# A helical minibinder against ATP synthase subunit delta

The starting design is a 71-residue minibinder that rests its first and third helices against a largely helical surface of ATP synthase subunit delta from Pseudobdellovibrionaceae. All structures and effects described here are computed, and none has been confirmed by experiment.

Target: MSADVLVTKYAQSLFEATEANKTTATVAAELQQVVQIFTQADAVTFFSSPFNSLDTRLMVAKSALEGKCSPETFNFMITVVEKERVAFLAQINEAFQTLVRAQGGETEGTLVVASDISEGFKSQVEAKVSGVLNKKVKLKVEKDSSLLSGYKVMVGGWTLDDSAQFHLNKIKEDISKRGI

Starting binder: MSASEAEEFVKEILEIKREGRNPRERYIELFRRFRKEGGNKDSIYLFAFIFRAIGDDSEVAKEIEREARRQ

In silico complex, binder last:
């Protein structure tokens, strides 16, 4: 497993867990401070040295974390130490903080429509997309007369296509997959 | 250093911290005792981390690292 894949997996897994438990803000603040403790030169050397047994590393890490963080942050850090990933901890934290910042910030997207729409409809779509993406989304309206009807939403790499052309193509595809 | 020796060291650090009397001097005395009893060069970063992260004394940790480099 490459380092980039490993870092992404750890960060994404932590983000998903903290979102499910509604603890993301707490863990983000705690992890930012805890990582500073574990990424100084003495820590990197200690946690990567073959002369320090895993039992020693775990006992010392648990003692260093006591009283400094919530159970979620504690358990994540112990996993990092147990799996011998302290060398990647700074990168894992940066990836996690990036996910957290994207959630909390206002994100711009595009709402593509066939004809003029009401501000109320725009607001309803914004609320729906914001709920799905779990972040505040503002949409810029663009007209595309090539759409038969309906709308598309694009936010970064994420797409919701509720156009008539999409539904027609989806029906064609579903028929092909079923062998009907 | 064994996990049990490290645990004993941590407990003594926490006791010194709790009492609050001249912790830097007492940390240095404790370090010298543990280094003499079973420490080696490779343990210096273990001690430095414990002082910084558990004893809350970054200056003791830095001094110990500087001493290790002179040897």
């Amino acid at each position: 497993m490459s380092a980039d894949v490993l870092v992404t997996k750890y960060a994404q897994s932590l983000f998903e867990a903290t979102e499910a438990n509604k603890t993301t803000a707490t863990v983000a603040a705690e992890l930012q401070q805890v990582v500073q403790i574990f990424t100084q030169a003495d820590a990197v050397t200690f946690f990567s040295s073959p002369f320090n047994s895993l039992d020693t590393r775990l006992m010392v890490a648990k003692s260093a974390l006591e009283g400094k963080c919530s159970p979620e942050t504690f358990n994540f850090m112990i996993t990092v130490v147990e799996k011998e990933r302290v060398a990647f901890l700074a990168q894992i934290n940066e990836a996690f903080q990036t996910l957290v910042r994207a959630q909390g910030g206002e994100t711009e997207g595009t709402l593509v429509v066939a004809s003029d729409i009401s501000e109320g409809f725009k607001s309803q779509v914004e609320a729906k997309v914001s709920g799905v993406l779990n972040k505040k989304v503002k949409l810029k309206v663009e007209k595309d007369s090539s759409l038969l009807s309906g709308y598309k939403v694009m936010v970064g790499g994420w797409t919701l296509d509720d156009s008539a052309q999409f539904h027609l193509n989806k029906i064609k595809e579903d028929i092909s997959k079923r062998g009907i | 250093m064994s996990a049990s020796e490290a645990e004993e060291f941590v407990k003594e650090i926490l006791e010194i911290k709790r009492e609050g009397r001249n912790p830097r001097e007492r940390y240095i005395e404790l370090f010298r005792r543990f280094r003499k009893e079973g420490g080696n060069k490779d343990s210096i970063y273990l001690f430095a981390f414990i002082f910084r992260a558990i004893g809350d004394d970054s200056e003791v940790a830095k001094e110990i690292e500087r001493e290790a480099r002179r040897q």

Binder helix 1 runs past the target's Asp55, Thr56 and Met59. Helix 3 covers a hydrophobic patch around the target's Phe46, Phe47 and Val60 and reaches a polar edge at its Gln40 and Asp42. Each trial mutates the reference, meaning the best binder so far.

## The polar edge

Trial 1 is M1N+R52Y. Binder Met1 only grazes target Thr56, while Arg52 hydrogen-bonds to the target's Ile37 backbone, lies against its Gln40 and forms a salt bridge with its Asp42. Predicted affinity turns out far lower, and no reliable pose emerges. Tyrosine cannot supply the salt bridge, a plausible cause, although Asn1 may contribute.

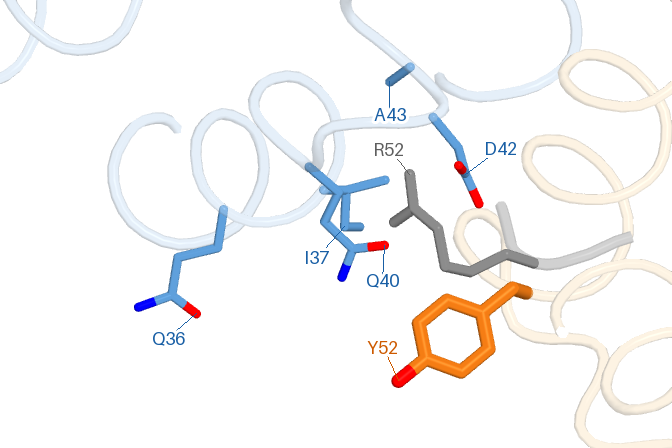
R52Y near target Ile37, Gln40 and Asp42, with the old side chain gray, the new one orange and target residues blue. The close-ups each come from a single predicted structure, whose polar contacts are dashed; the text follows the consensus of the predictions, so the two can differ.

Trial 2, M1Y+R52L+D56F, changes the same positions along with binder Asp56, a loop residue that brushes target Lys68. These mutations may render the binder much less potent than the reference. Its placement is again uncertain. Leucine offers neither charge nor a side-chain hydrogen bond, which probably suits this polar edge poorly.

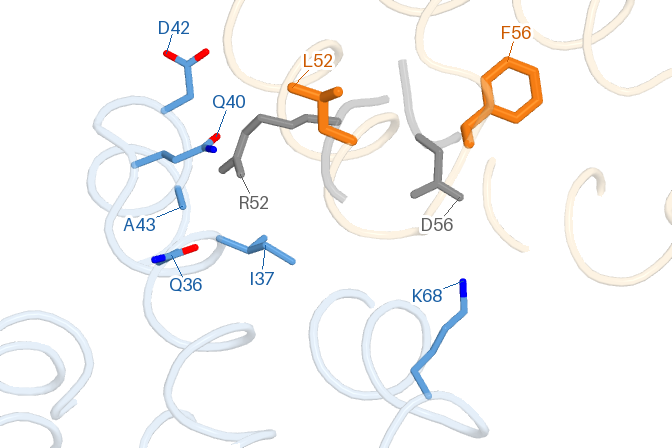
R52L and D56F with target Ile37, Gln40, Asp42 and Lys68.

## Helix 1 and the hydrophobic patch

Trial 3 is A3S+E7N+V10E. Binder Ala3 touches target Asp55 and hydrogen-bonds through backbone to Thr56, while Glu7 and Val10 rest on target Met59. The variant shows a large predicted loss of affinity and has no dependable pose. Burying a carboxylate at position 10 would be costly, but the mutations cannot be separated.

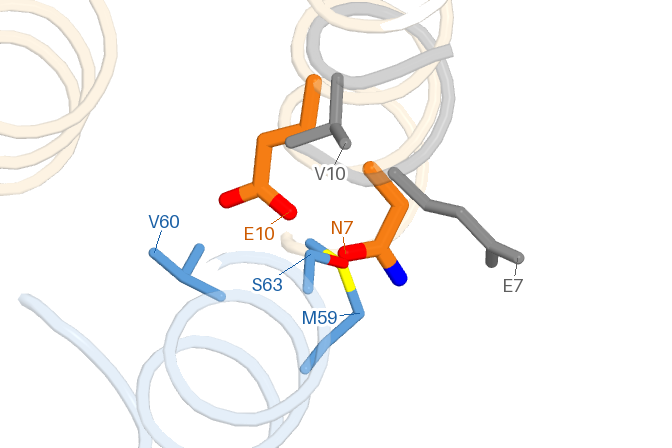
V10E and E7N, laid onto the reference's pose, near target Met59, Val60 and Ser63.

Trial 4 is L14K+L46M. Binder Leu14 has no lasting target contact, and Leu46 lies against the target's Phe46 and Thr56. The computed result is a gain in affinity, and this variant becomes the reference. Lys14 forms a salt bridge with target Glu66, while Met46 keeps only the Phe46 contact. Binder Ala3 now packs against target Thr56, and binder Phe49 loses touch with target Phe46. The new charge pair is a likely benefit, though flexible methionine may also fit better.

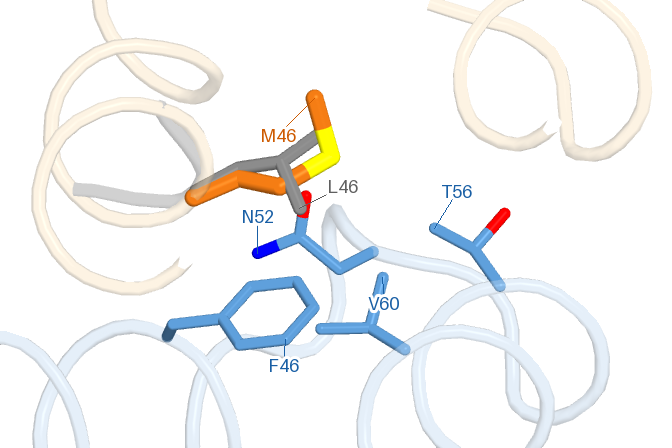
L46M beside target Phe46, Asn52, Thr56 and Val60.

Trial 5 is E7R+F49I. Binder Glu7 leans on target Met59, and Phe49 nestles among the target's Ile37, Phe38, Ala43, Phe47, Val60 and Ala64. Given these mutations, the binder will likely bind far worse. No trustworthy complex is predicted. Short, branched isoleucine probably cannot fill the pocket as a flat ring does.

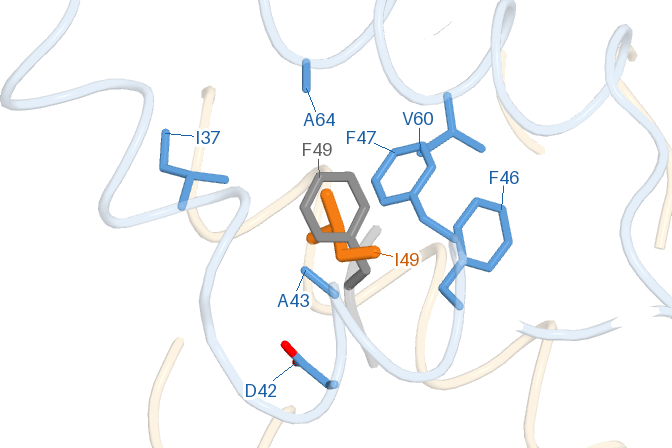
F49I amid target Ile37, Ala43, Phe47, Val60 and Ala64.

Trial 6 is A6V+V10I+K14I. Binder Ala6 skims the target's Thr56 and Met59, Val10 contacts its Met59, and Lys14 pairs with its Glu66. Versus the reference, this is probably a much weaker binder. The pose shifts: Ile10 meets target Thr56, Ile14 meets Met59 and Ser63, and Val6 finds no stable partner. Binder Glu7, Lys11 and Lys17 gain contacts, but Ala3 loses its hold. Removing the salt bridge while adding bulk may push helix 1 out of register.

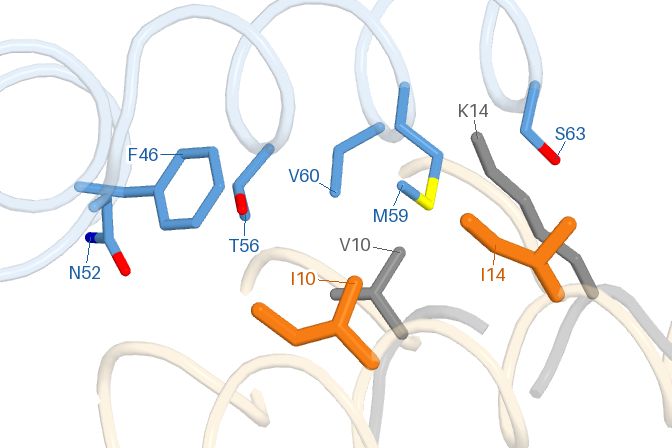
K14I and V10I near target Thr56, Met59 and Ser63, with the old binder laid onto the new pose.

## Along helix 3

Trial 7 is D42Y+R52K. The binder's Asp42 sits against target Phe51, and Arg52 links the target's Ile37 backbone and Asp42. Predicted affinity turns out much lower, with no well-defined pose. Lysine keeps the charge but may be unable to span both partners as a guanidinium group does. The bulky Tyr42 could equally be responsible.

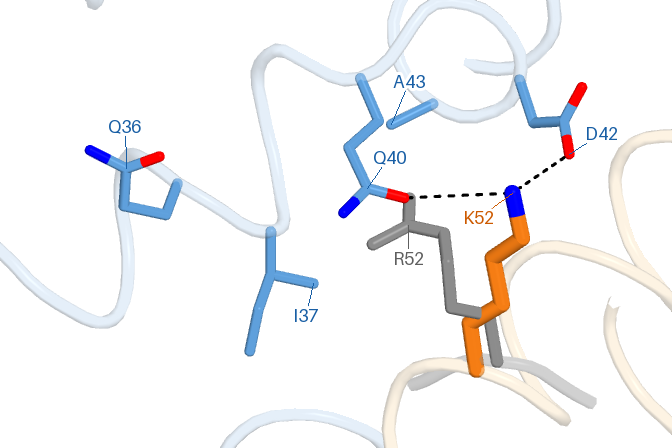
R52K near target Ile37, Gln40 and Asp42.

Trial 8 is Y45A+F49W. Binder Tyr45 covers the target's Asp42, Thr45 and Phe46, and Phe49 occupies the hydrophobic pocket. The pair may render the binder far less potent. Its position is unresolved. Alanine gives up a broad packing surface and tryptophan may overfill the pocket, so either could explain the loss.

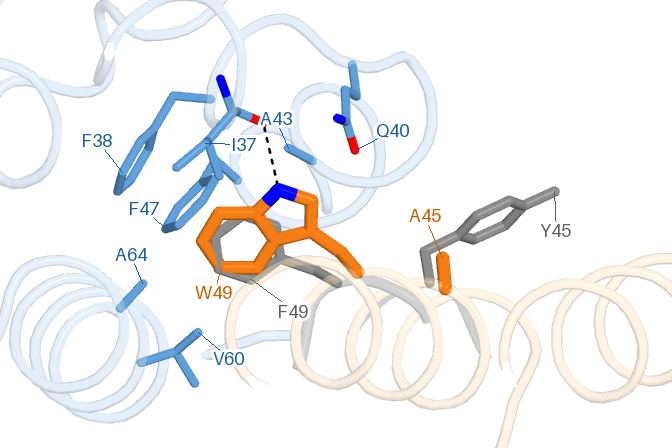
F49W and Y45A with target Ile37, Phe38, Ala43, Phe47 and Val60.

## The target helix from Asp55 to Ala64 and its surroundings

Trial 9 is V10I+K14R+E65F. Binder Val10 touches target Met59, Lys14 pairs with target Glu66, and Glu65 on helix 4 lies near the like-charged target Asp42. The variant shows a predicted gain in affinity and becomes the reference. Ile10 reaches the target's Met59, Val60 and Ser63, while Arg14 keeps the salt bridge and adds a hydrogen bond to the Ser63 backbone. Phe65 makes no persistent contact but removes a likely repulsion. Binder Met1 gains a backbone hydrogen bond to target Thr56, as Ala3 loses its packing there. All three mutations may help, and V10I evidently can accompany either outcome, given trial 6.

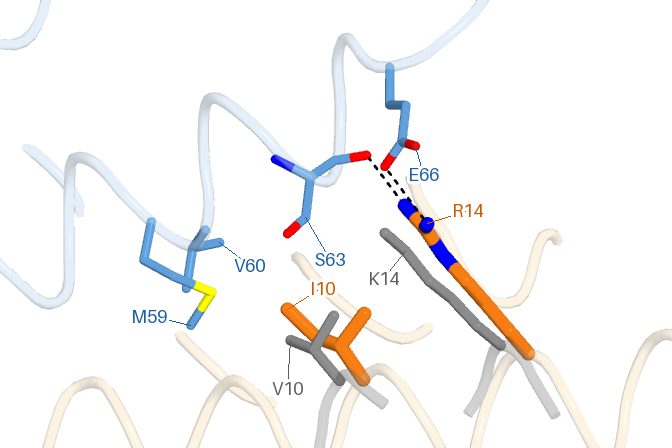
V10I and K14R with target Met59, Val60, Ser63 and Glu66.

Trial 10 is A3E+A48S. Binder Ala3 contacts the target's Asp55 and Thr56, and Ala48 rests on its Asp42. The computed result is essentially no change in affinity, so the reference stays. Ser48 and the Phe49 backbone hydrogen-bond to target Asp42. Glu3 packs more widely, reaching target Met59, but brings negative charge near Asp55, and binder Met1 loses its hydrogen bond. Gains and costs may cancel.

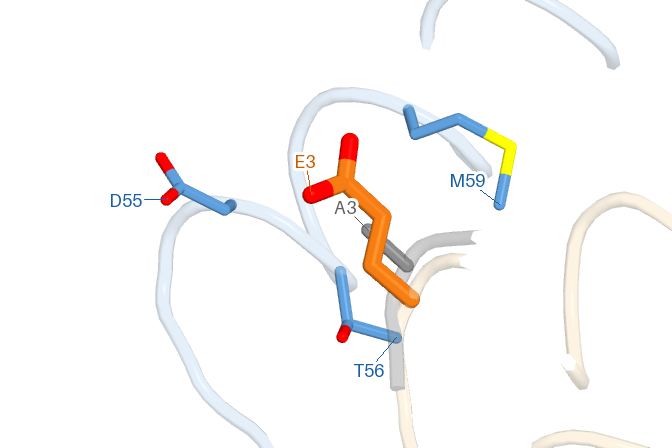
A3E beside target Asp55, Thr56 and Met59.

## The rim and center of the interface

Trial 11 is A6V+N40D+R52F. Binder Ala6 lightly touches the target's Thr56, Met59 and Val60. Asn40 lies against target Phe51 and hydrogen-bonds to its backbone, and Arg52 engages the polar edge. So mutated, the binder will likely bind far worse. Phe52 still touches the target's Ile37 and Gln40, but without the hydrogen bond or salt bridge. Asp40 disengages, as does Ala3. New packing of Val6 on target Met59 and Phe65 on target Asp42 apparently cannot replace these polar links.

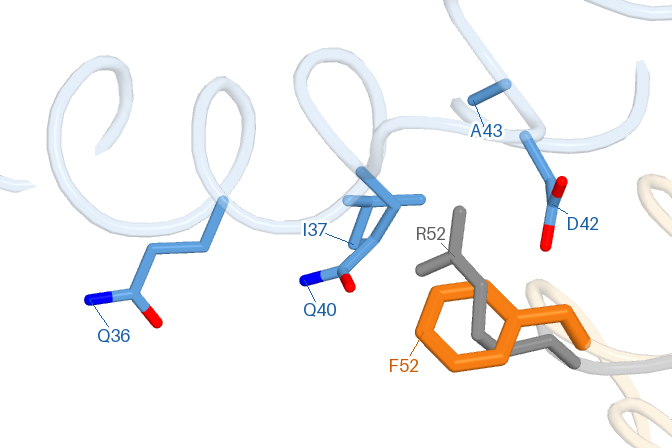
R52F near target Ile37, Gln40 and Asp42.

Trial 12 is A6V+E7R, changing the lightly engaged binder Ala6 and the Glu7 that rests on target Met59. The variant is probably about as good a binder as the reference, which is retained. Val6 packs against the target's Thr56 and Met59, perhaps offsetting contacts lost by binder Met1 and Ala3. Arg7 still touches Met59, suggesting that this contact depends little on charge. That points to F49I as the main problem in trial 5.

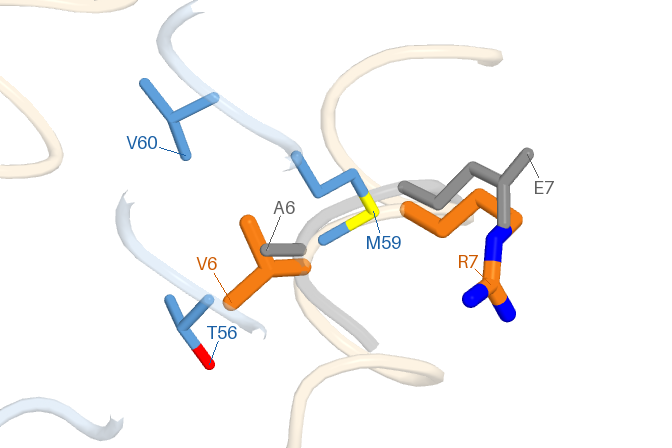
A6V and E7R with target Thr56, Met59 and Val60.

Trial 13 is R14L+F49L. Binder Arg14 holds the target's Ser63 backbone and Glu66, and Phe49 fills the pocket. Predicted affinity turns out far lower, and no credible pose remains. The starting design docked with Leu14, so the missing ring at position 49 is the stronger suspect.

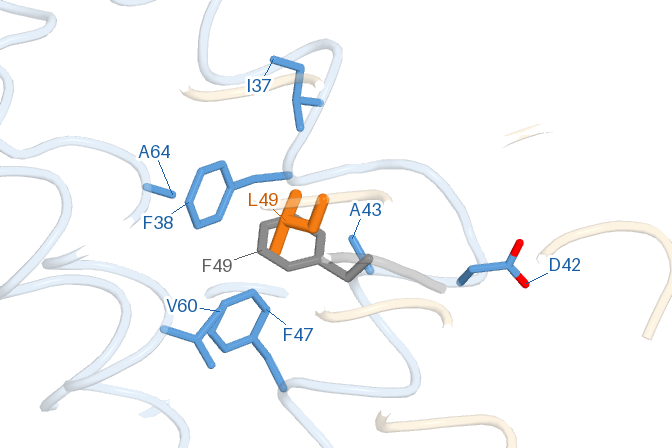
F49L amid target Ile37, Phe38, Phe47, Val60 and Ala64.

Trial 14 is A3V+A53G. Binder Ala3 sits at the target's Asp55 and Thr56, and Ala53 makes a backbone hydrogen bond with target Lys68. The mutations may render the binder much less potent. The complex cannot be placed with confidence, and the contacts do not explain why. Glycine might loosen helix 3, or branched valine disturb the start of helix 1.

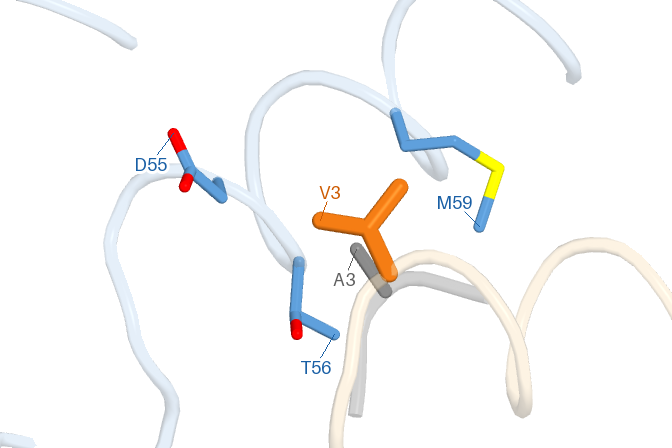
A3V, laid onto the reference's pose, beside target Asp55, Thr56 and Met59.

Trial 15 is A6I+E7F+A48R. Binder Ala6 and Glu7 lie by target Met59, and Ala48 contacts target Asp42. The variant shows a large predicted loss of affinity. Ile6 and Phe7 both pack against Met59, and Arg48 forms a salt bridge with Asp42. However, binder Arg52 lets go of the target's Ile37 and Gln40, and Ala3 loses its hydrogen bond. The second arginine may displace the first, while added bulk may lift helix 1.

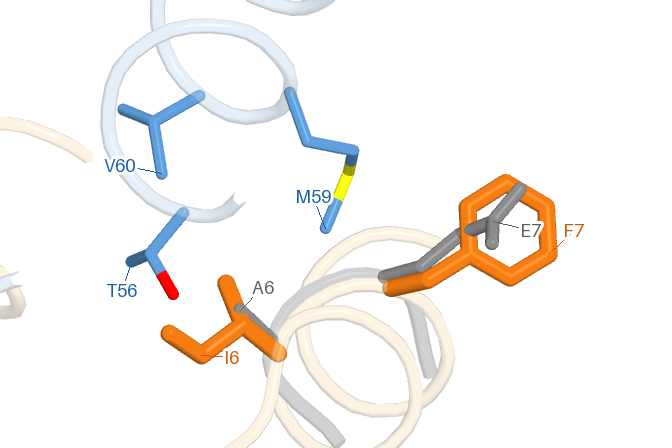
A6I and E7F with target Thr56, Met59 and Val60.

## What the target wants

The best design comes from trial 9 and carries V10I+L14R+L46M+E65F relative to the start. It has higher predicted affinity and a confidently modelled interface.

Final binder: MSASEAEEFIKEIREIKREGRNPRERYIELFRRFRKEGGNKDSIYMFAFIFRAIGDDSEVAKEIFREARRQ

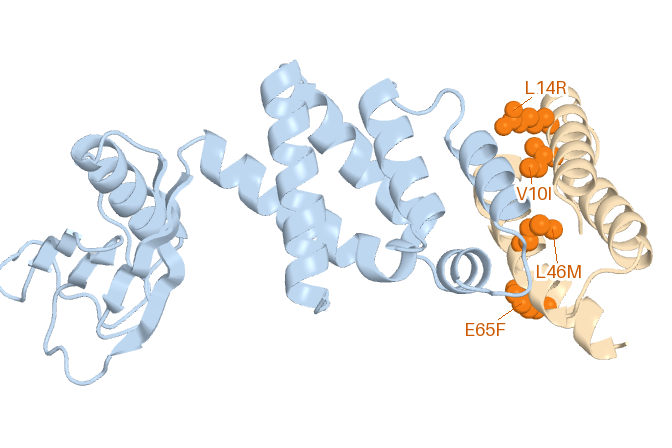
The final complex, with the target pale blue, the binder pale orange and side chains that differ from the start as orange spheres.

The predictions favor a hydrophobic center with binder Phe49 in the pocket, flanked by Tyr45, Met46, Ile50 and Ile54, and with Ile10 over the target's Met59 and Val60. Around it they favor arginines that combine a salt bridge with a hydrogen bond to target backbone: Arg52 at the target's Asp42 and Ile37, and Arg14 at its Glu66 and Ser63. Keeping binder Asn40 against target Phe51 and leaving position 65 uncharged also fit the results. Positions 3, 6, 7 and 48 tolerate some substitutions without predicted gain.

The predictions argue against replacing Phe49 or Arg52, even with similar residues, and against charge at position 10, glycine at 53 or arginine at 48. Since every trial combines mutations, these preferences for individual positions remain inferences.